# Side-chain replacements in an antibody Fv directed at a ChsH2 OB-fold domain

The site on the ChsH2 C-terminal OB-fold domain-containing protein from Bacillaceae posed a mixed chemical problem. Acidic side chains, amides and exposed backbone called for hydrogen-bond partners, while aromatic, aliphatic and cysteine residues called for close nonpolar packing. All structures were computed rather than measured, as was every judgment of whether a change raised, lowered or preserved binding.

Target sequence: MTITAKYCNNCNYILHADKNHCASCFSDDLETKELKGLGEVYSYTKIHAAPKDYADIAPYYIVLIDLDEGLRITGRYIGESVEINQKVKVDNVDKNAYIFKALEE

Starting Fv: VH: QLQLQESGPGLVKPSETLTLTCTVSGGSISSGGGLFVWIRQPPGKGLEWIGHINLLGNTNYNPSLKSRVTVSVDTSKNQFSLKLNSVAATDTALYYCARVQRSPDRPVEEIWGQGTLVTVSS VL: QSALTQPASVSGSPGQSITISCTGTSSDIGGSLYFSWYQQHPGKAPELMIYKASSRPSGVSDRFSGSKSGNTASLTISGLQAEDEADYYCSSPNKKGYIVFGGGTKLTVL

In silico complex, binder last:
Amino acid sequence: MTITAKYCNNCNYILHADKNHCASCFSDDLETKELKGLGEVYSYTKIHAAPKDYADIAPYYIVLIDLDEGLRITGRYIGESVEINQKVKVDNVDKNAYIFKALEE
Amino acid sequence: QLQLQESGPGLVKPSETLTLTCTVSGGSISSGGGLFVWIRQPPGKGLEWIGHINLLGNTNYNPSLKSRVTVSVDTSKNQFSLKLNSVAATDTALYYCARVQRSPDRPVEEIWGQGTLVTVSS
Amino acid sequence: QSALTQPASVSGSPGQSITISCTGTSSDIGGSLYFSWYQQHPGKAPELMIYKASSRPSGVSDRFSGSKSGNTASLTISGLQAEDEADYYCSSPNKKGYIVFGGGTKLTVL
């Protein structure tokens, strides 16, 4: 499982996939890249009372992940607990979100 | 908070290769992403961009230095490095490393090391 | 090189406002929205004061403001204080993504 991102051919920034211009140099010379999906937890929030579409999977965590390739993305984390700086890997995509789990040794 | 520290020789002989390492501490080099940059400043002079690298290994270099410069990153050591071949007296400068992160969706981050003086002399 | 041109020095008295200019040629400076300004005190690393021509990073005083008209960026310091005495550099990526610095401006507070 990979994470889709954009790469600026002009100034070398790595960007979220939905960008049409580079945040650093404003170039539109962007190329799609697939990232490994390995990273660390930057922050998290536990969701106890979810919207109806998510009610059957509550409680769960919303996470910000710093990917090894240098992109910070939002995702969900499935597991009993999560900590800042914990190593994680993308597992799948569900309900238009990347799902992360603890990185097994 | 991430911190950056340059390390390497303070004195290098003409025609030799200068190697500097920037060590990232207080977090992972991957935290926040961005570009990992080398800048130098000759004594009493202005700032000169040397080059930079992203965490995929893509580089961009100052055209005046491109034939002599290599920038690399080693995420397992939380470091990035500068190699400048065939140095001359004109390469005497204070060398800075920096991490530059710009995003439209959050506050920007830019972190510089304190700088390390490199003198090229016999 | 003179890809970004700044005055060599400017001066002002405490409490006054001063402006430092930075002018590039259109052939060398792409994406004119991305001018940055750095302050450098003696013996210290440069510090980012303005990015994207007019935005301030967290922790930078609102006495510092940036603007742009055509190929010229301006840094304005209002309510000038002794601690503002420093070297100031503008910077911009060029059309090939190379980072260019201006020659620097020494600000003296009299």

Residues were numbered sequentially along each chain, without an antibody numbering scheme. Each design was made from the template, meaning the best design up to that point.

## Light-chain Y34R

Light-chain Y34 in CDR-L1, which lay against target loop residues A23, S24, C25 and F26, was replaced by arginine. The variant was predicted to be strongly affinity-lowering and was set aside. No reliable binding mode emerged. A flexible, charged side chain was probably a poor substitute for a ring on this largely nonpolar patch.

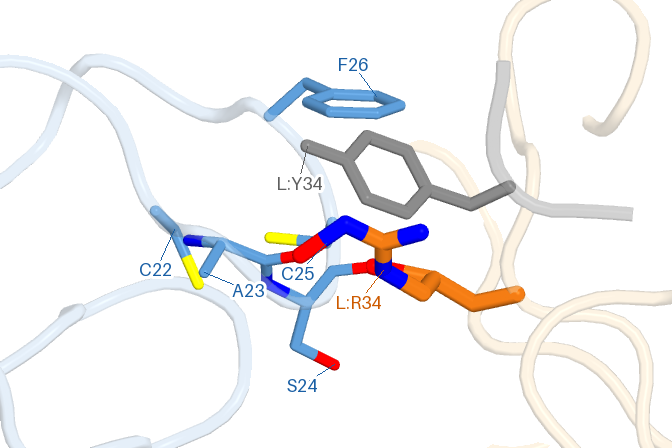
Light-chain Y34R is shown with the old side chain in gray, the new one in orange and target C22, A23, S24, C25 and F26 in blue. These views use one predicted model apiece and draw its polar contacts as dashes; the discussion ignores those that don't recur across predictions.

## Heavy-chain N54I and L55D

In CDR-H2, heavy-chain N54 hydrogen-bonded to the target N12 backbone and touched I14, while heavy-chain L55 rested on target E69. When both replacements were applied, predicted binding persisted about unchanged, and the template was kept. The Fv shifted, with its I54 meeting target Y7 and its D55 finding no lasting partner. New backbone hydrogen bonds from heavy-chain G32 and G33 to target D68 may have offset those lost at target C11 and N12.

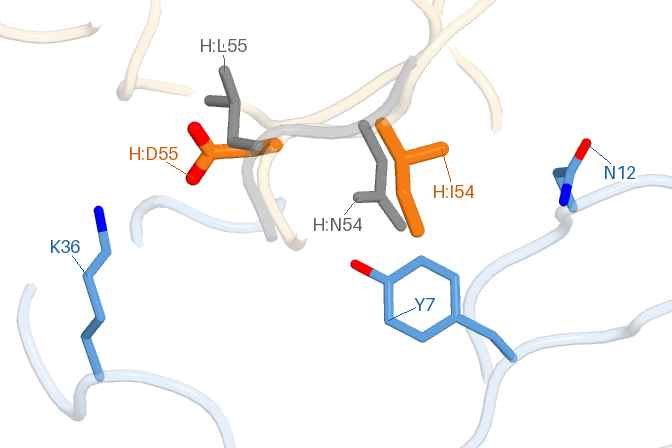
Heavy-chain N54I and L55D appear near target Y7, N12 and K36, with the old binder laid onto the new pose.

## Heavy-chain G33N and Q101V

Heavy-chain G33 in CDR-H1 grazed target G70, and heavy-chain Q101 in CDR-H3 grazed target Y13. Following their replacement by asparagine and valine, the complex showed impaired binding in the prediction, and the pair was not retained. The Fv could not be placed with confidence, and this design alone could not assign the loss to either change.

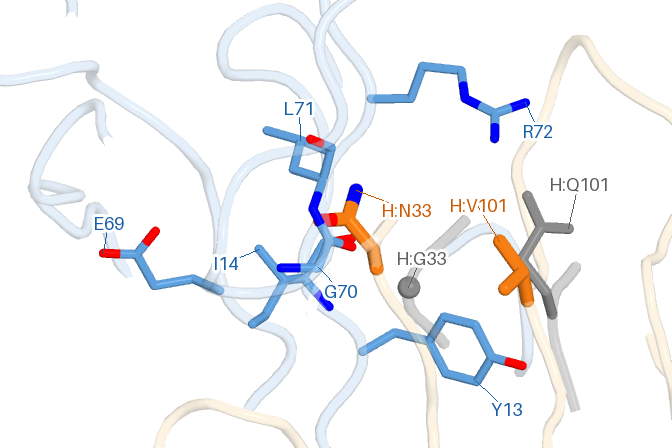
Heavy-chain G33N and Q101V are overlaid on the template pose near target Y13, I14 and G70.

## Heavy-chain G34Y

Tyrosine replaced heavy-chain G34, a CDR-H1 residue in marginal contact with target Y13 and G70. Carrying G34Y, the binder was expected to attach far less firmly, so the template stood. The modelled pose was uncertain, but the ring may have lacked room, or the loop may have needed a backbone conformation favored by glycine.

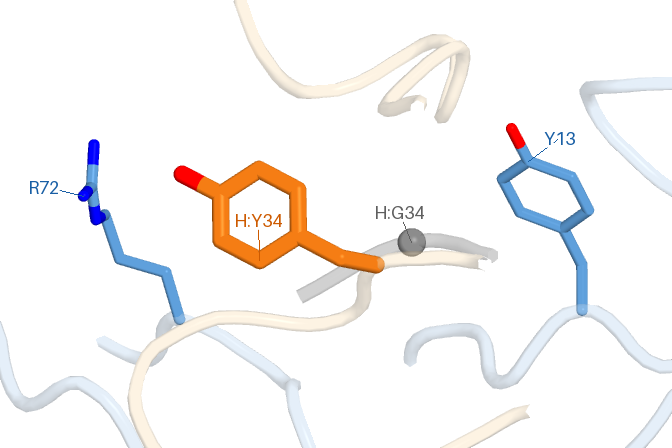
Heavy-chain G34Y is overlaid on the template pose beside target Y13 and R72.

## Heavy-chain S31Y

Heavy-chain S31 in CDR-H1 formed a hydrogen bond with target D66. Variant S31Y was computationally classed as strongly affinity-lowering and was dropped. Its contacts could not be established. Tyrosine retained a hydroxyl but held it much farther from the backbone, which plausibly spoiled the pairing with the carboxylate.

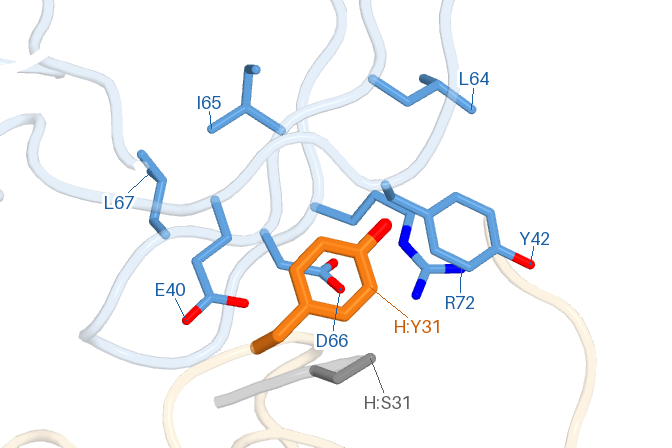
Heavy-chain S31Y is overlaid on the template pose near target Y42, D66 and R72.

## Heavy-chain G33K

Lysine was placed at heavy-chain G33, which had only brushed target G70. When G33K was applied, contact with the target was predicted to weaken greatly, and the template was unchanged. No dependable pose resulted. A long, charged side chain may have been difficult to accommodate so close to the target backbone.

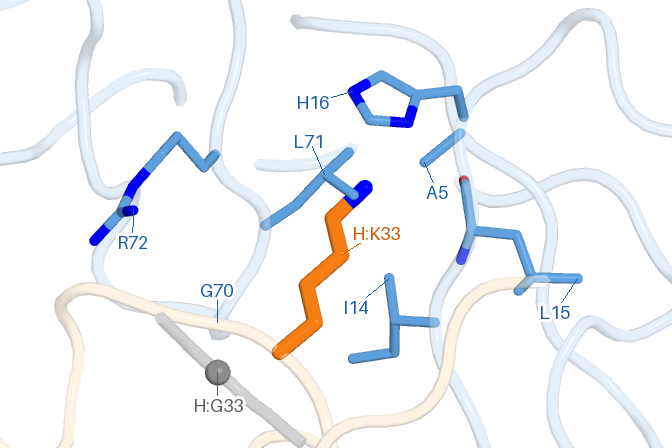
Heavy-chain G33K is overlaid on the template pose near target I14, L15, G70 and R72.

## Heavy-chain P104M and light-chain N94T

Heavy-chain P104 in CDR-H3 sat against target A23, and light-chain N94 in CDR-L3 scarcely reached target N10. Following replacement by methionine and threonine, the complex showed greatly improved predicted binding, and this design became the template.

Heavy-chain M104 kept the contact with target A23, and the backbone of light-chain T94 hydrogen-bonded to target N10. Heavy-chain R102 gained packing against target A23, while heavy-chain R106 stopped packing against target R72. Removing proline may have let CDR-H3 relax and eased repulsion between R106 and the target arginine, and threonine may have oriented CDR-L3 favorably. Neither replacement was tested alone.

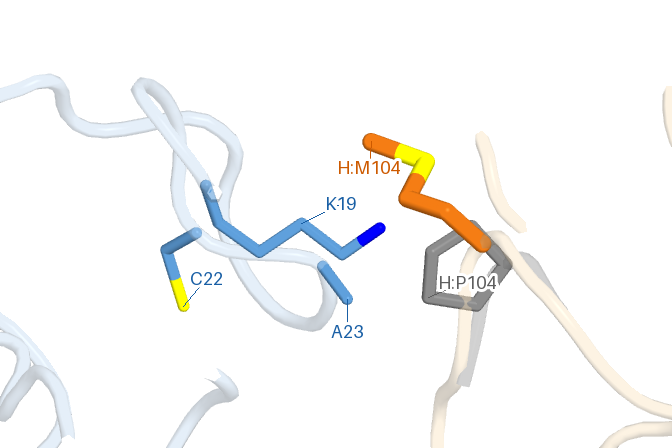
Heavy-chain P104M is shown with target K19, C22 and A23.

## Heavy-chain L35I and N58S

Heavy-chain L35 in CDR-H1 contacted target N12 and Y13, and heavy-chain N58 in CDR-H2 contacted target Y7 and N12. Carrying isoleucine and serine there, the binder was predicted to attach far less firmly, and neither was kept. The complex was poorly defined. Altered branching at one position, shortening at the other, or both could have loosened the fit around target N12.

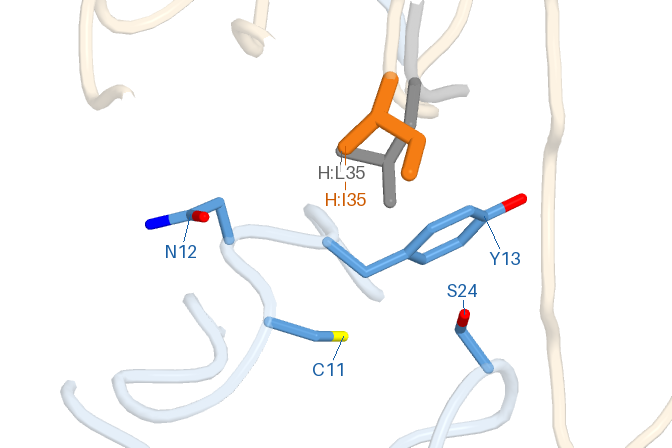
Heavy-chain L35I is overlaid on the template pose near target C11, N12, Y13 and S24.

## Heavy-chain G34V

Heavy-chain G34, lightly touching target Y13 and G70, was changed to valine. The variant was predicted to be strongly affinity-lowering and was discarded. It gave no trustworthy pose. Because valine, like the much larger tyrosine, was poorly tolerated, the position seemed to need the small size or backbone freedom of glycine.

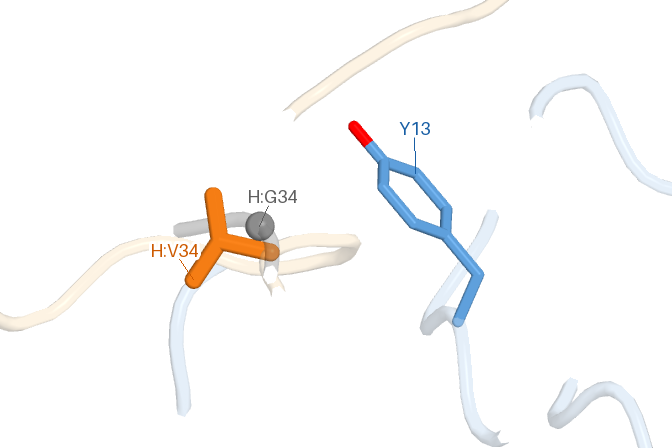
Heavy-chain G34V is overlaid on the template pose beside target Y13.

## Heavy-chain R102N and light-chain Y34G

Heavy-chain R102 hydrogen-bonded through its backbone to target Y13 and lay against Y13, A23 and S24, while light-chain Y34 covered target A23 through F26. When both replacements were applied, binding was expected to weaken, and the template was retained.

Heavy-chain N102 kept only the packing on target Y13, and light-chain G34 made no stable contact. The Fv shifted, gaining backbone bonds from heavy-chain G32 and G33 to target D68 but losing the bonds from heavy-chain S30 and S31 to target D68 and D66. Uncovering the target A23 loop was a likely cost, although the two replacements could not be separated.

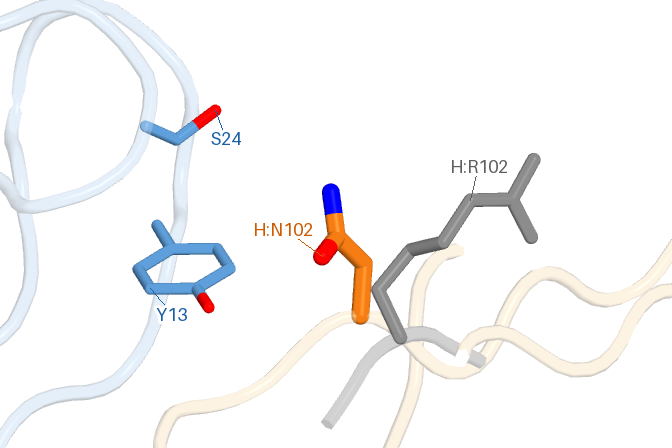
Heavy-chain R102N appears near target Y13 and S24, with the old binder laid onto the new pose.

## Heavy-chain S31W

In this template, heavy-chain S31 hydrogen-bonded to both D66 and R72 of the target. Following S31W, the complex showed severely impaired binding in the computation, and serine was kept. The new contacts were uncertain. As with tyrosine, a bulky ring probably could not reproduce the short polar links of serine.

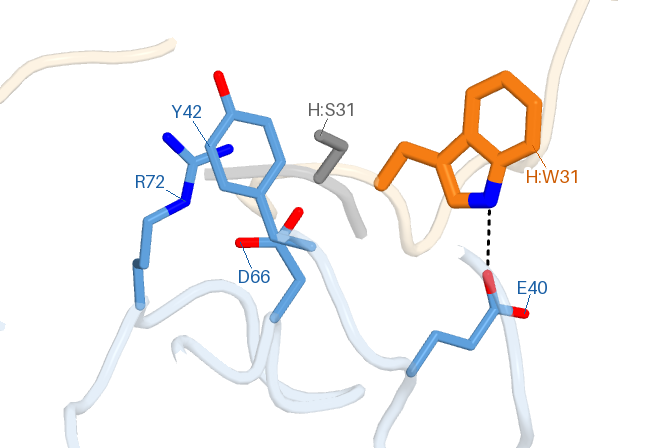
Heavy-chain S31W is shown with target E40, Y42, D66 and R72.

## Heavy-chain G33N

Heavy-chain G33, still just brushing target G70, was replaced by asparagine with no accompanying change. Carrying G33N, the binder was predicted to attach more firmly, and the design became the template.

Heavy-chain N33 packed against target Y13 and G70 and hydrogen-bonded to the target I14 backbone. Its compact amide apparently had the reach and polarity to satisfy exposed backbone. The earlier loss with heavy-chain G33N and Q101V therefore pointed toward Q101V, although the template had also changed in between.

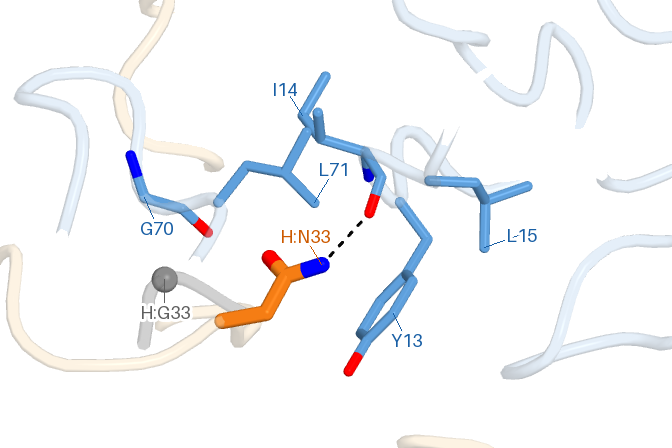
Heavy-chain G33N is shown with target Y13, I14, L15, G70 and L71.

## Heavy-chain N33R and R102G

Arginine replaced heavy-chain N33, which engaged target Y13, I14 and G70, and glycine replaced heavy-chain R102, which engaged target Y13, A23 and S24. The variant was computed to be strongly affinity-lowering and was not adopted. No convincing pose was obtained. The new arginine may have fitted as poorly as lysine had, while glycine may have sacrificed packing and loosened CDR-H3.

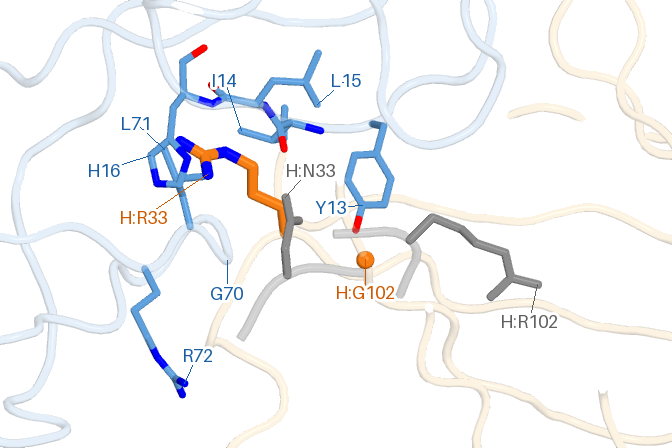
Heavy-chain N33R and R102G are overlaid on the template pose near target Y13, I14, G70 and R72.

## Heavy-chain G32N and G34M

The backbone of heavy-chain G32 hydrogen-bonded to target D66, and heavy-chain G34 skimmed target Y13 and G70. When asparagine and methionine were introduced, contact with the target was predicted to weaken sharply, so both glycines stayed. The binding mode was unresolved. The loss agreed with the other replacements of heavy-chain G34, leaving the effect of G32N unknown.

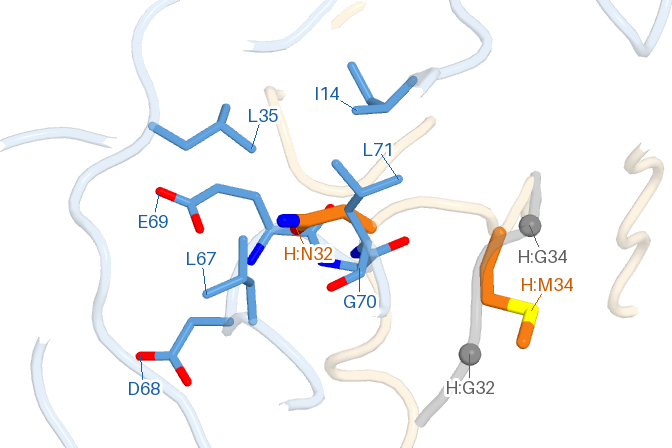
Heavy-chain G32N and G34M are overlaid on the template pose near target I14, D68, E69 and G70.

## Heavy-chain N33F

Heavy-chain N33, bonded to the target I14 backbone and resting on Y13 and G70, was changed to phenylalanine. Following N33F, modelled binding was greatly impaired, and asparagine was retained. The Fv had no well-defined placement. The ring could not supply the amide's hydrogen bond and was probably too large for the space.

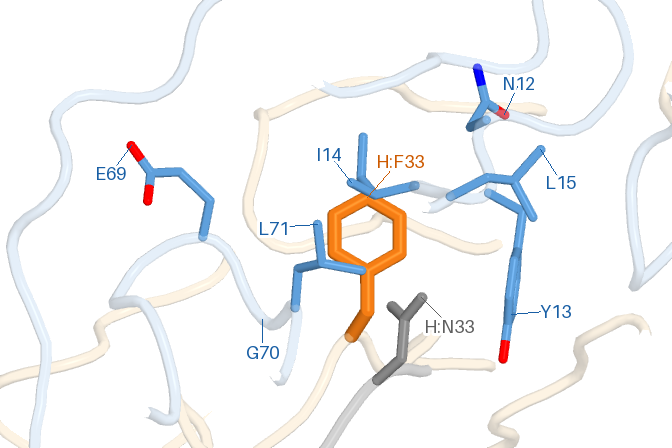
Heavy-chain N33F is overlaid on the template pose near target Y13, I14, L15 and G70.

## Light-chain Y34F

Phenylalanine removed only the hydroxyl of light-chain Y34, which spanned target A23 through F26. Carrying Y34F, the binder was expected to attach far less firmly, and tyrosine was kept. No reliable pose was found. The template contacts did not explain so large a loss, since they included no hydrogen bond between that hydroxyl and the target.

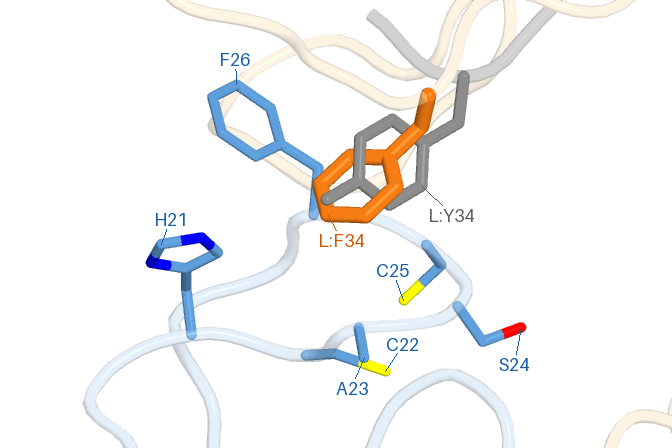
Light-chain Y34F is shown with target H21 through F26.

## Heavy-chain L35H and N54M

Heavy-chain L35 lay on target N12 and Y13, and heavy-chain N54 hydrogen-bonded to the target N12 backbone. The histidine and methionine variant was predicted to be strongly affinity-lowering and was set aside. Its contacts could not be assigned. Since the asparagine had earlier been replaced without net loss, the polar ring in place of leucine was the likelier cause, though neither change was isolated.

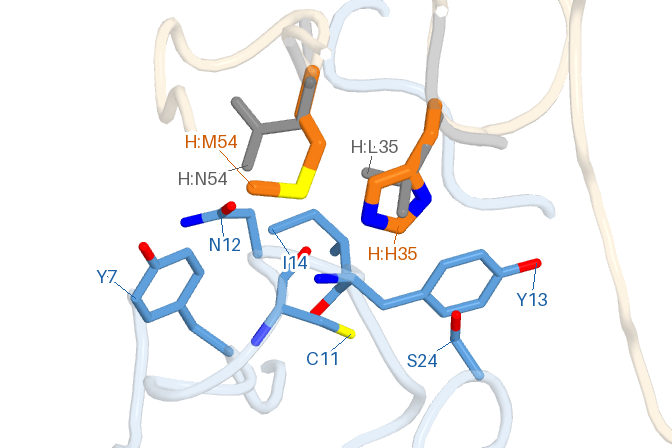
Heavy-chain L35H and N54M are overlaid on the template pose near target Y7, N12, Y13 and I14.

## Heavy-chain G33N and P104M with light-chain N94T

The best design carried these three replacements. Its predicted binding was far better than that of the starting Fv, and its interface was modelled with moderate confidence.

Final Fv: VH: QLQLQESGPGLVKPSETLTLTCTVSGGSISSGNGLFVWIRQPPGKGLEWIGHINLLGNTNYNPSLKSRVTVSVDTSKNQFSLKLNSVAATDTALYYCARVQRSMDRPVEEIWGQGTLVTVSS VL: QSALTQPASVSGSPGQSITISCTGTSSDIGGSLYFSWYQQHPGKAPELMIYKASSRPSGVSDRFSGSKSGNTASLTISGLQAEDEADYYCSSPTKKGYIVFGGGTKLTVL

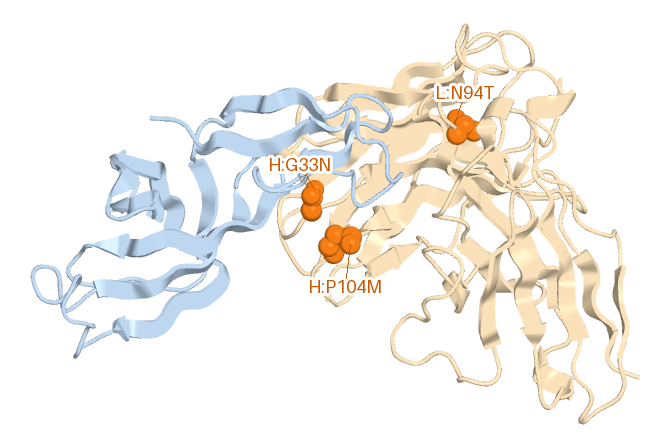
The final complex is shown with the target in pale blue, the binder in pale orange and the side chains that differ from the start as orange spheres.

The predictions favored compact polar side chains in heavy-chain CDR-H1, with S31 bonding to target D66 and R72 and N33 reaching the target I14 backbone. Beside them, they favored glycine at heavy-chain 34 and, on evidence from paired replacements, leucine at heavy-chain 35 against target N12 and Y13. The target loop from A23 to F26 was best covered by light-chain Y34 together with heavy-chain R102 and M104. That methionine was favored jointly with light-chain T94, whose backbone engaged target N10.

Heavy-chain positions 54 and 55 appeared more permissive, tolerating one paired change with a shift in pose. The predictions disfavored large aromatics at heavy-chain 31, long cationic side chains or phenylalanine at heavy-chain 33, and every tested departure from heavy-chain G34 or light-chain Y34, even the loss of a single hydroxyl.